Mutating a minibinder against MraZ

The starting design is a helical, 80-residue minibinder that lays its fourth helix against the transcriptional regulator MraZ from unclassified Verrucomicrobiota. All structures and outcomes here are computed predictions, untested by experiment.

Target sequence: MATRSPNILHGEHRHTLDEKNRLIVPLSLRAKEARELIVVRHPNAYLSVFTPEQFDKLYQSLVEKNKEAKERRSFVFMMNHVARTVPIDTQGRMSLAQAEVEHVGPGREVVFTRGSELSLFEIWNVSRHSAATQNEHDRFRVTLETEGV

Starting design: EFFYELSEEEARELGLSPEELARARARFHAEEFGLDEEYARAYYRSRESAEAYWFSIVFHFGLSPEELRRRFREYVRRLR

Predicted structure:
């Protein structure tokens, strides 16, 4: 048995948007038969990516918390503004909309990271991901010093 | 119109200009949710952008619009 030592998402998988704003989605981040994913712009300047099932669960939870018809209807329209269903083509690529490219920031290099328990993965601008990683490292170090670990 | 708005009385008591209120919102998001303050501030340049940004926060953190507004009002009171 030959064991390959792939870099299974240890914090960074670098990719470059092609001329049509497409990215290959690694098979390690999705089901092989997945036909679409949901892309949502995250307020901290990255894209959160969900399976349709994950997104539906979160969306239904938010609808339940916003029972007034006026608020729910307005919320649905604005959520459609920040979320988009994106097909995965036969070569495993997903295409980002211009608004999503602008959201992640300048440059064509991105990083895929494993998502939280609620998302499948995240797409970050390389520079922003590096900065966010450094901030988390600094926060972790301060926490250890404060708690005497 | 109703999101993130302080009552006229609350705003008057704190002496907040519109710019100061915008900065307070961005700072609140940074402190409450760990978000980038300058990025949040850029989003509040227009009502449409602010509403989209706000909805993305509600979606990702699972809060109701009213709860988010309540937390912001409390945050602003602490600035006194």
């Amino acid at each position: 048995m030959a064991t390959r030592s792939p870099n299974i998402l240890h914090g960074e998988h670098r990719h470059t948007l092609d001329e049509k704003n497409r990215l290959i989605v690694p098979l390690s981040l999705r089901a092989k038969e997945a036909r679409e994913l949901i892309v949502v712009r995250h307020p901290n300047a990255y894209l959160s990516v969900f399976t349709p099932e994950q997104f539906d669960k979160l969306y239904q939870s938010l609808v339940e918390k916003n029972k007034e018809a006026k608020e729910r209807r307005s919320f649905v329209f604005m959520m459609n503004h920040v979320a988009r269903t994106v097909p995965i083509d036969t070569q495993g690529r997903m295409s980002l909309a211009q608004a999503e490219v602008e959201h992640v920031g300048p440059g064509r290099e991105v990083v895929f990271t494993r998502g939280s328990e609620l998302s499948l993965f995240e797409i970050w601008n390389v520079s922003r991901h590096s900065a966010a990683t450094q901030n988390e490292h600094d926060r972790f170090r301060v926490t250890l010093e404060t708690e005497g670990v | 119109e109703f999101f993130y708005e302080l009552s006229e009385e609350e705003a008057r008591e704190l002496g907040l200009s519109p710019e100061e209120l915008a900065r307070a919102r961005a700072r609140f998001h940074a402190e409450e949710f760990g978000l980038d303050e300058e990025y949040a501030r850029a989003y509040y340049r227009s009502r449409e952008s602010a509403e989209a940004y706000w909805f993305s926060i509600v979606f990702h953190f699972g809060l109701s619009p009213e709860e988010l507004r309540r937390r912001f009002r409390e945050y602003v009171r602490r600035l006194r």

From helix 4, the binder's Phe59 reaches into a hydrophobic pocket lined by target Val40, Phe50, Phe55, Leu58, Leu62 and Met79. Binder Tyr53, Ser56, Ile57 and His60 gather around target Pro43, while binder Phe55 and Val58 rest on target Phe75. Every mutation is made in the binder and compared with the best design so far, called the working design.

Trial 1 combines Tyr39Ile, Ser56Tyr, Val58Tyr and Phe59Val, and ranks worse. No reliable binding pose emerges. Valine is probably too short for the pocket that Phe59 fills, but all four positions touched the target, so the cause cannot be isolated.

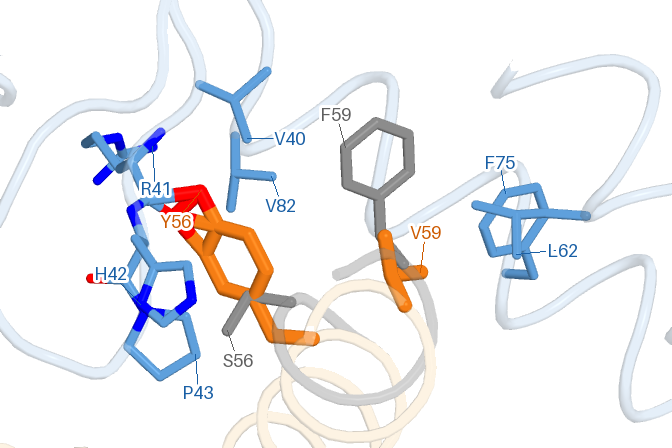
Phe59Val and Ser56Tyr near target Val40, Pro43 and Leu62, with old side chains gray, new ones orange and target residues blue. Only one of the repeated predictions is pictured each time, with dashes for its possible hydrogen bonds; the text follows the consensus of the predictions, so the two can differ.

Trial 2, Val58Ile, ranks about the same. Both branched side chains lean on target Phe75, and the extra carbon appears to add little. The starting design stays.

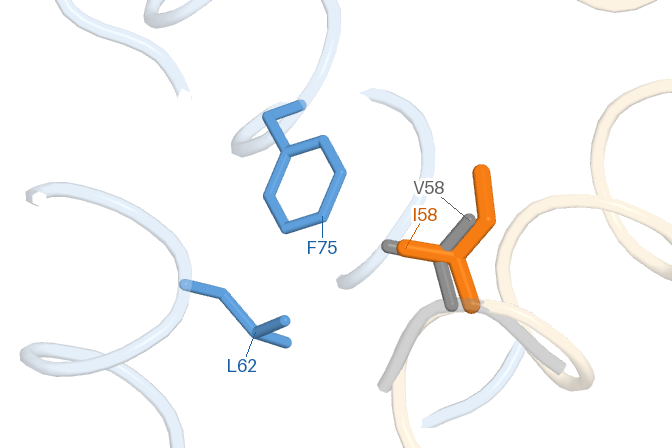
Val58Ile beside target Leu62 and Phe75.

Trial 3, Pro65Leu, is predicted to boost binding. In helix 5, proline's packing against target Asn66 gives way to a backbone hydrogen bond, perhaps because leucine has the backbone NH that proline lacks. Binder Val58 also gains contact with target Leu62, and binder Ser64 with target Lys65. This becomes the working design.

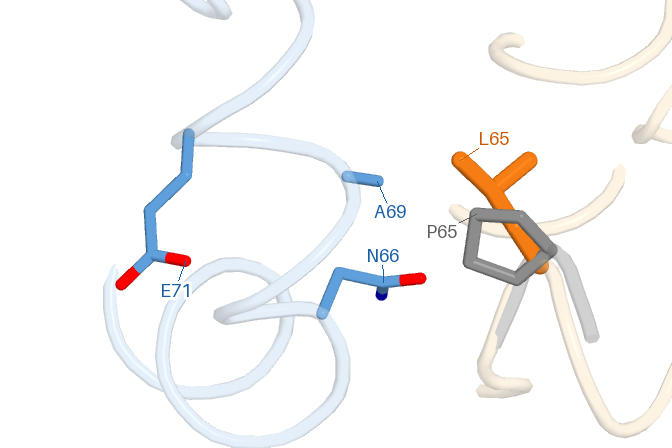
Pro65Leu near target Asn66, Ala69 and Glu71.

Trial 4, Ser64Phe, brings a large predicted loss. The small loop serine lay against target Lys65, whereas the variant has no dependable placement. A bulky ring may not fit this turn.

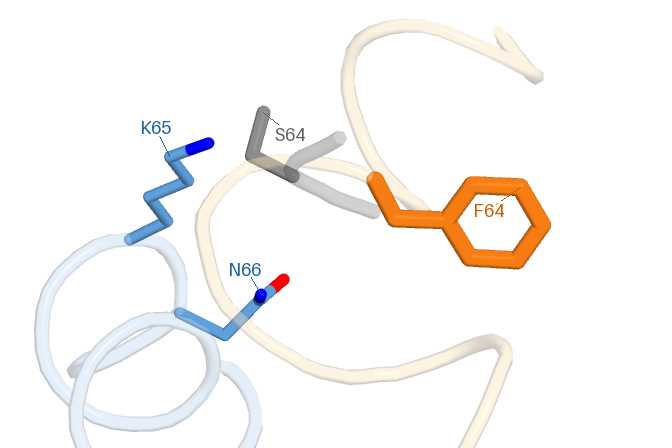
Ser64Phe overlaid on the earlier pose, by target Lys65 and Asn66.

Trial 5 makes Tyr39Thr, Ala52Glu, Ser56Leu and Glu66Met, and is expected to give a stronger binder. Where alanine hardly reached the target, Glu52 forms a salt bridge with target Arg41, hydrogen bonds to His81 and lies against Met78 and Val82. Binder Leu56 trades serine's hydrogen bond to the target's Arg41 backbone for packing against Arg41, Pro43 and Val82. Binder Thr39 keeps only light contacts, and Met66 has no stable partner. Charge pairing and added nonpolar surface plausibly explain the gain, though no mutation is tested alone. All four carry forward.

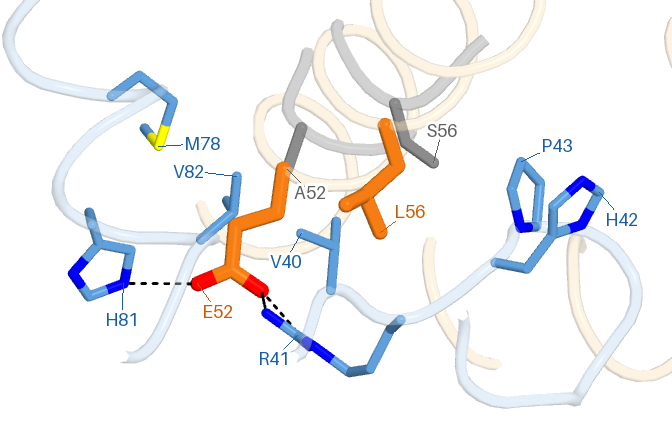
Ala52Glu and Ser56Leu among target Arg41, Pro43, His81 and Val82.

Trial 6, Tyr53Glu, ranks far worse. The tyrosine covered target Pro43, which glutamate only grazes. Aromatic rings stack well against proline, and a flexible, charged side chain is probably a poor substitute.

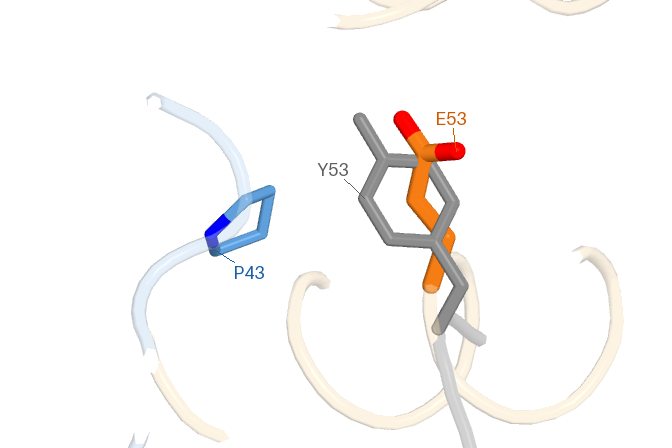
Tyr53Glu next to target Pro43.

Trial 7 joins Phe3Leu, Glu48Lys, Phe55Trp and Leu65Phe, with essentially no predicted change. Tryptophan keeps target Phe75 and Met78 and reaches Asn66 and Ser74, but leaves Met79. Binder Phe65 retains the backbone hydrogen bond while losing contact with target Phe75. Gains and losses may cancel, and none of these mutations is kept.

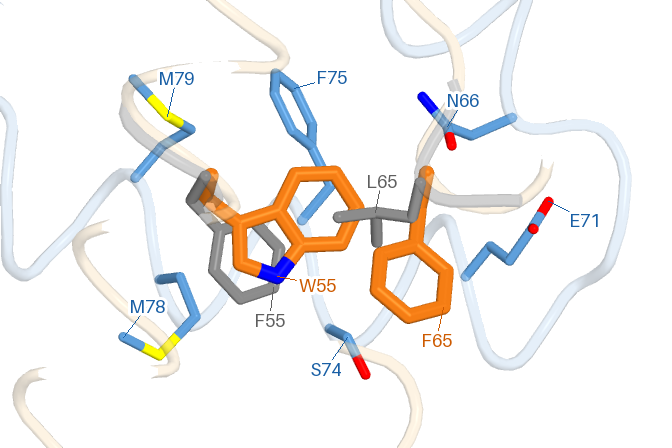
Phe55Trp and Leu65Phe with target Asn66, Phe75 and Met78.

Trial 8, with Glu1Arg, Tyr43Phe, Glu52Ser and Phe55Met, is predicted to diminish binding sharply. Without its hydroxyl, binder residue 43 loses its hydrogen bonds to target Arg41 and His103. Serine gives up the salt bridge to the same arginine, and methionine holds only target Met78. Stripping Arg41 of these polar partners is a likely contributor.

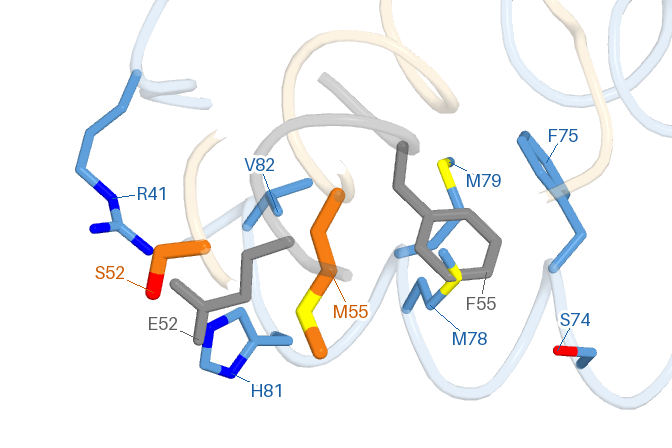
Phe55Met and Glu52Ser near target Arg41, Phe75 and Met78.

Trial 9 pairs Tyr43Ala with Phe61Leu and ranks worse. From helix 3, alanine cannot reach target Arg41 or His103. Binder Phe61 only brushed target Pro43, so the missing tyrosine is the likelier cause.

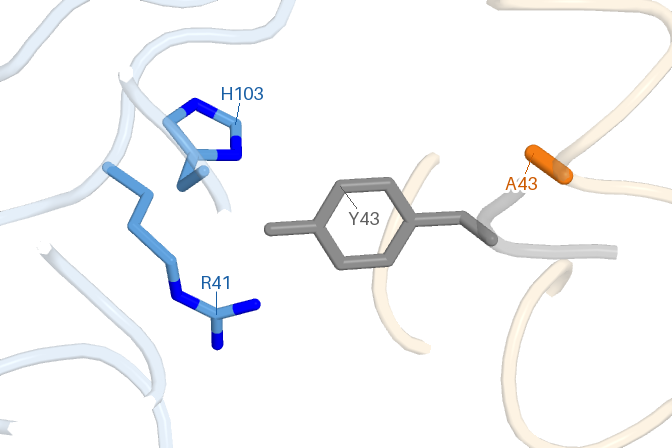
Tyr43Ala facing target Arg41 and His103.

Trial 10 introduces Phe55Tyr, Ile57Asn, Val58Ile and Leu65Ala, for a large predicted loss. The binder no longer settles into a clear pose. Placing polar groups against target Pro43 and the nonpolar patch of Phe75, Met78 and Met79 may be responsible.

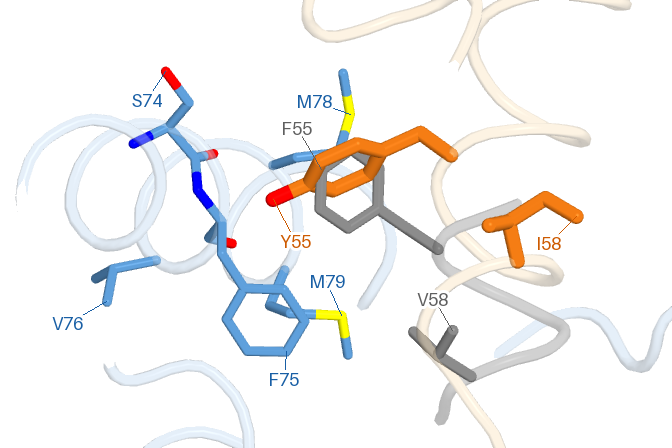
Phe55Tyr and Val58Ile overlaid on the earlier pose, near target Phe75, Met78 and Met79.

Trial 11, Phe55Ala with Gly62Val, is expected to yield a much weaker binder. Its placement is uncertain. Alanine removes most of the side chain covering the target's Phe75 patch, and valine may distort the loop where glycine's backbone bonded to target Lys65.

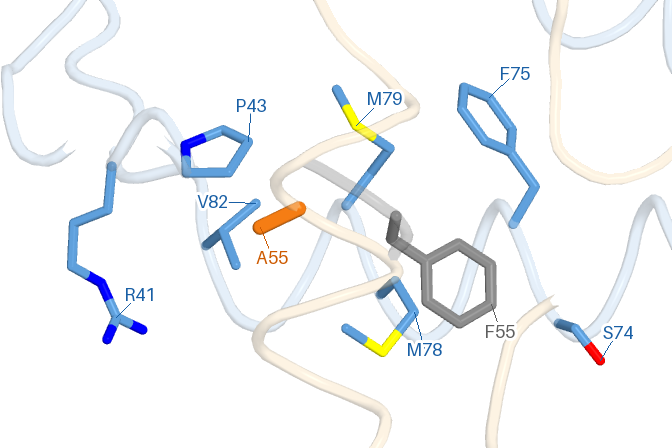
Phe55Ala with target Phe75, Met78 and Met79.

Trial 12, Ser64Arg, ranks far worse. No convincing pose remains. Arginine could be repelled by target Lys65, but neutral phenylalanine also fares badly here, so excess size or the loss of serine's role in the turn is a better explanation.

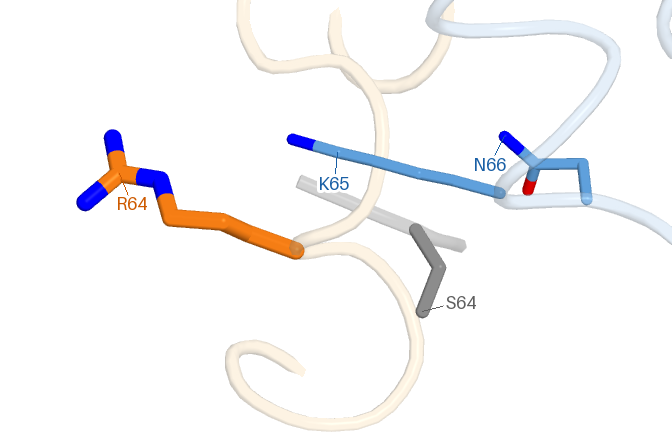
Ser64Arg overlaid on the earlier pose, beside target Lys65 and Asn66.

Trial 13, Leu65Asn, leaves the ranking about level and is not kept. The backbone hydrogen bond to target Asn66 survives. The side chain leaves target Phe75, which binder Phe3 now meets. This suggests that position 65 contributes mainly through its backbone.

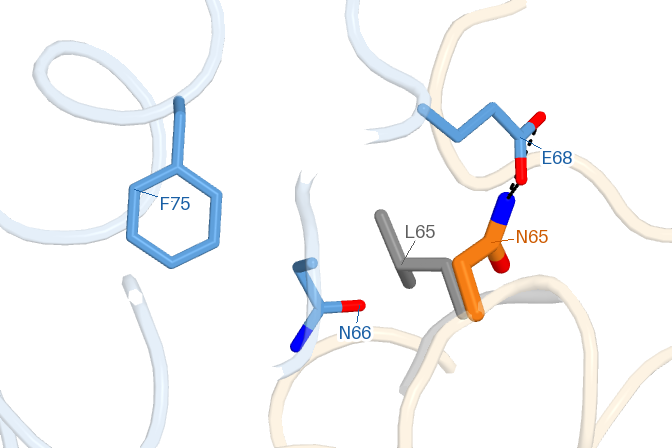
Leu65Asn near target Asn66, Glu68 and Phe75.

Trial 14 combines Ser46Asn and Phe55Val for a predicted gain. Valine touches target Phe75, Met78 and Met79, as the ring did, while binder loop residue 46 still has no lasting contact. Binder Phe3 picks up target Lys70 and Glu71, and binder Ser64 meets target Asn66, although binder Glu52 loses target His81. The compact valine may let the binder settle differently. Both mutations enter the working design.

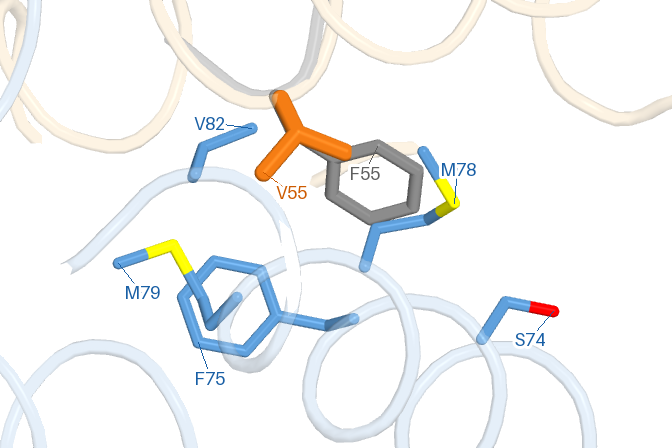
Phe55Val against target Phe75, Met78 and Met79.

Trial 15, Val58Ala, makes little predicted difference. Alanine gives up target Phe75 and just skims Leu62, suggesting that this position bears little load. Valine stays.

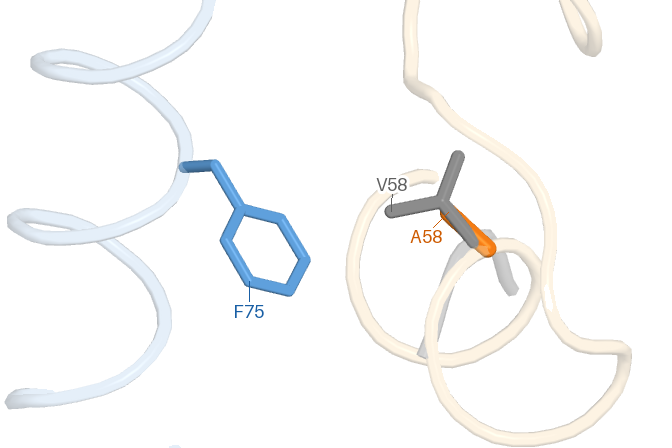
Val58Ala beside target Phe75.

Trial 16, Tyr53His, is predicted to diminish binding greatly. Histidine still rests on target Pro43 but loses tyrosine's hydrogen bond to that residue's backbone, and binder Tyr43 loses its bond to target Arg41. Together with the glutamate result, this suggests that tyrosine's ring and far-reaching hydroxyl suit the site as a pair.

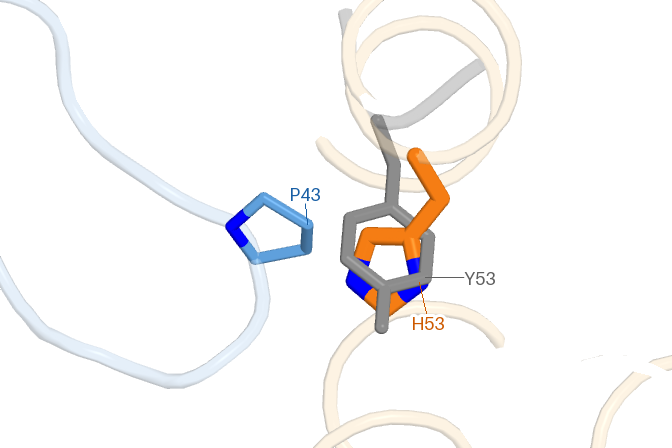
Tyr53His next to target Pro43.

Trial 17 makes Glu48Lys, Glu52Asp, Ile57Thr and Met66Phe, and ranks far worse. With no trustworthy pose, any explanation is tentative. Aspartate may be too short to pair well with target Arg41, and threonine offers target Pro43 less nonpolar surface.

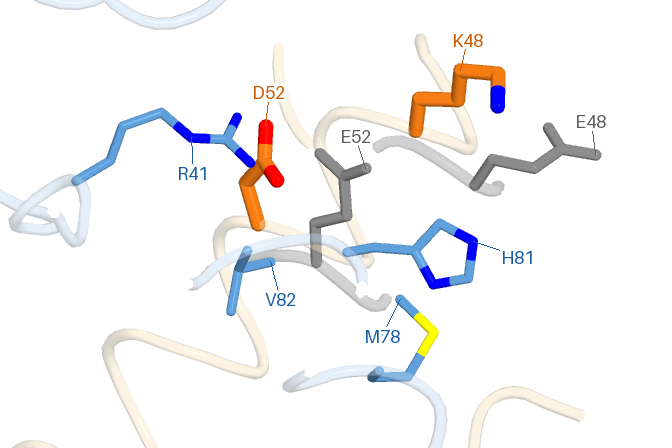
Glu52Asp and Glu48Lys overlaid on the earlier pose, near target Arg41, Met78 and His81.

Trial 18, with Glu48Tyr, Glu51Phe, Leu56Trp and Leu63Phe, produces a steep predicted loss. The variant cannot be placed reliably. Binder Leu56 fitted against target Arg41 and Val82, and the other three made only glancing contact, so the new aromatic rings may crowd the interface.

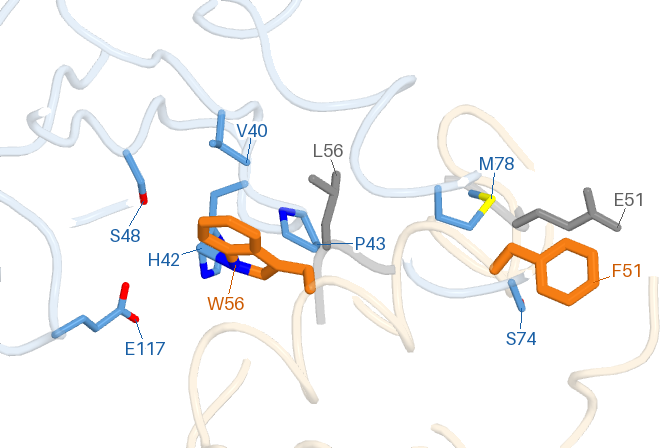
Leu56Trp and Glu51Phe with target His42, Pro43 and Met78.

Trial 19, His29Ser, ranks better and is kept. Neither side chain at this helix 2 position has a stable target contact, and binder Phe3 loses target Lys70 and Glu71. The contacts do not explain the gain.

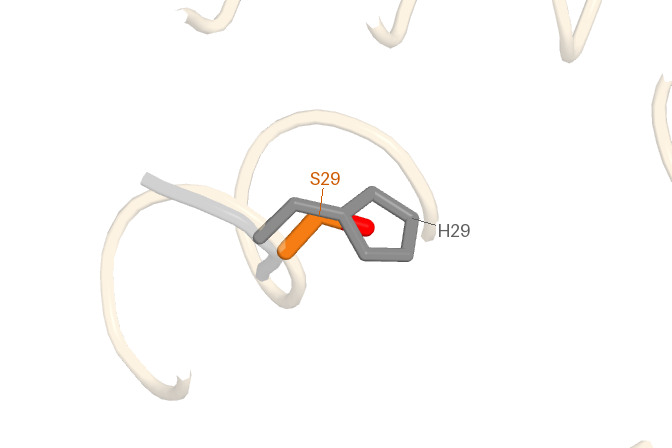
His29Ser, with no target residue close enough to be drawn.

The best design overall carries His29Ser, Tyr39Thr, Ser46Asn, Ala52Glu, Phe55Val, Ser56Leu, Pro65Leu and Glu66Met. It ranks far better than the start, and its interface is predicted with confidence.

Final design: EFFYELSEEEARELGLSPEELARARARFSAEEFGLDEETARAYYRNRESAEEYWVLIVFHFGLSLMELRRRFREYVRRLR

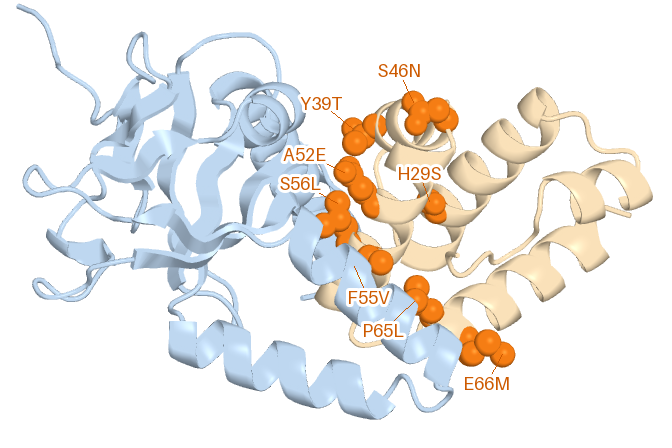
The final complex, with the target pale blue, the binder pale orange and side chains that differ from the start as orange spheres.

Against MraZ, the predictions favor a hydrophobic helix face bordered by specific polar contacts. Binder Phe59 fills the pocket, a nonpolar residue at 55 covers target Phe75, Met78 and Met79, with valine sufficient, and leucine at 56 lies against target Arg41 and Val82. Binder Leu35, Tyr53, Ile57 and His60 surround target Pro43, with the evidence clearest for tyrosine at 53. Binder Tyr43 and Glu52 supply a hydroxyl and a negative charge to target Arg41. Near target Lys65 and Asn66, the favored binder has glycine at 62, serine at 64 and a residue other than proline at 65, while nearby position 58 tolerates alanine, valine or isoleucine. The predictions disfavor bulk at 64 and glutamate or histidine at 53. Less certainly, since these mutations come in groups, they also disfavor removing Tyr43, shortening Glu52 or Phe59, placing a large ring at 56 and making position 57 polar.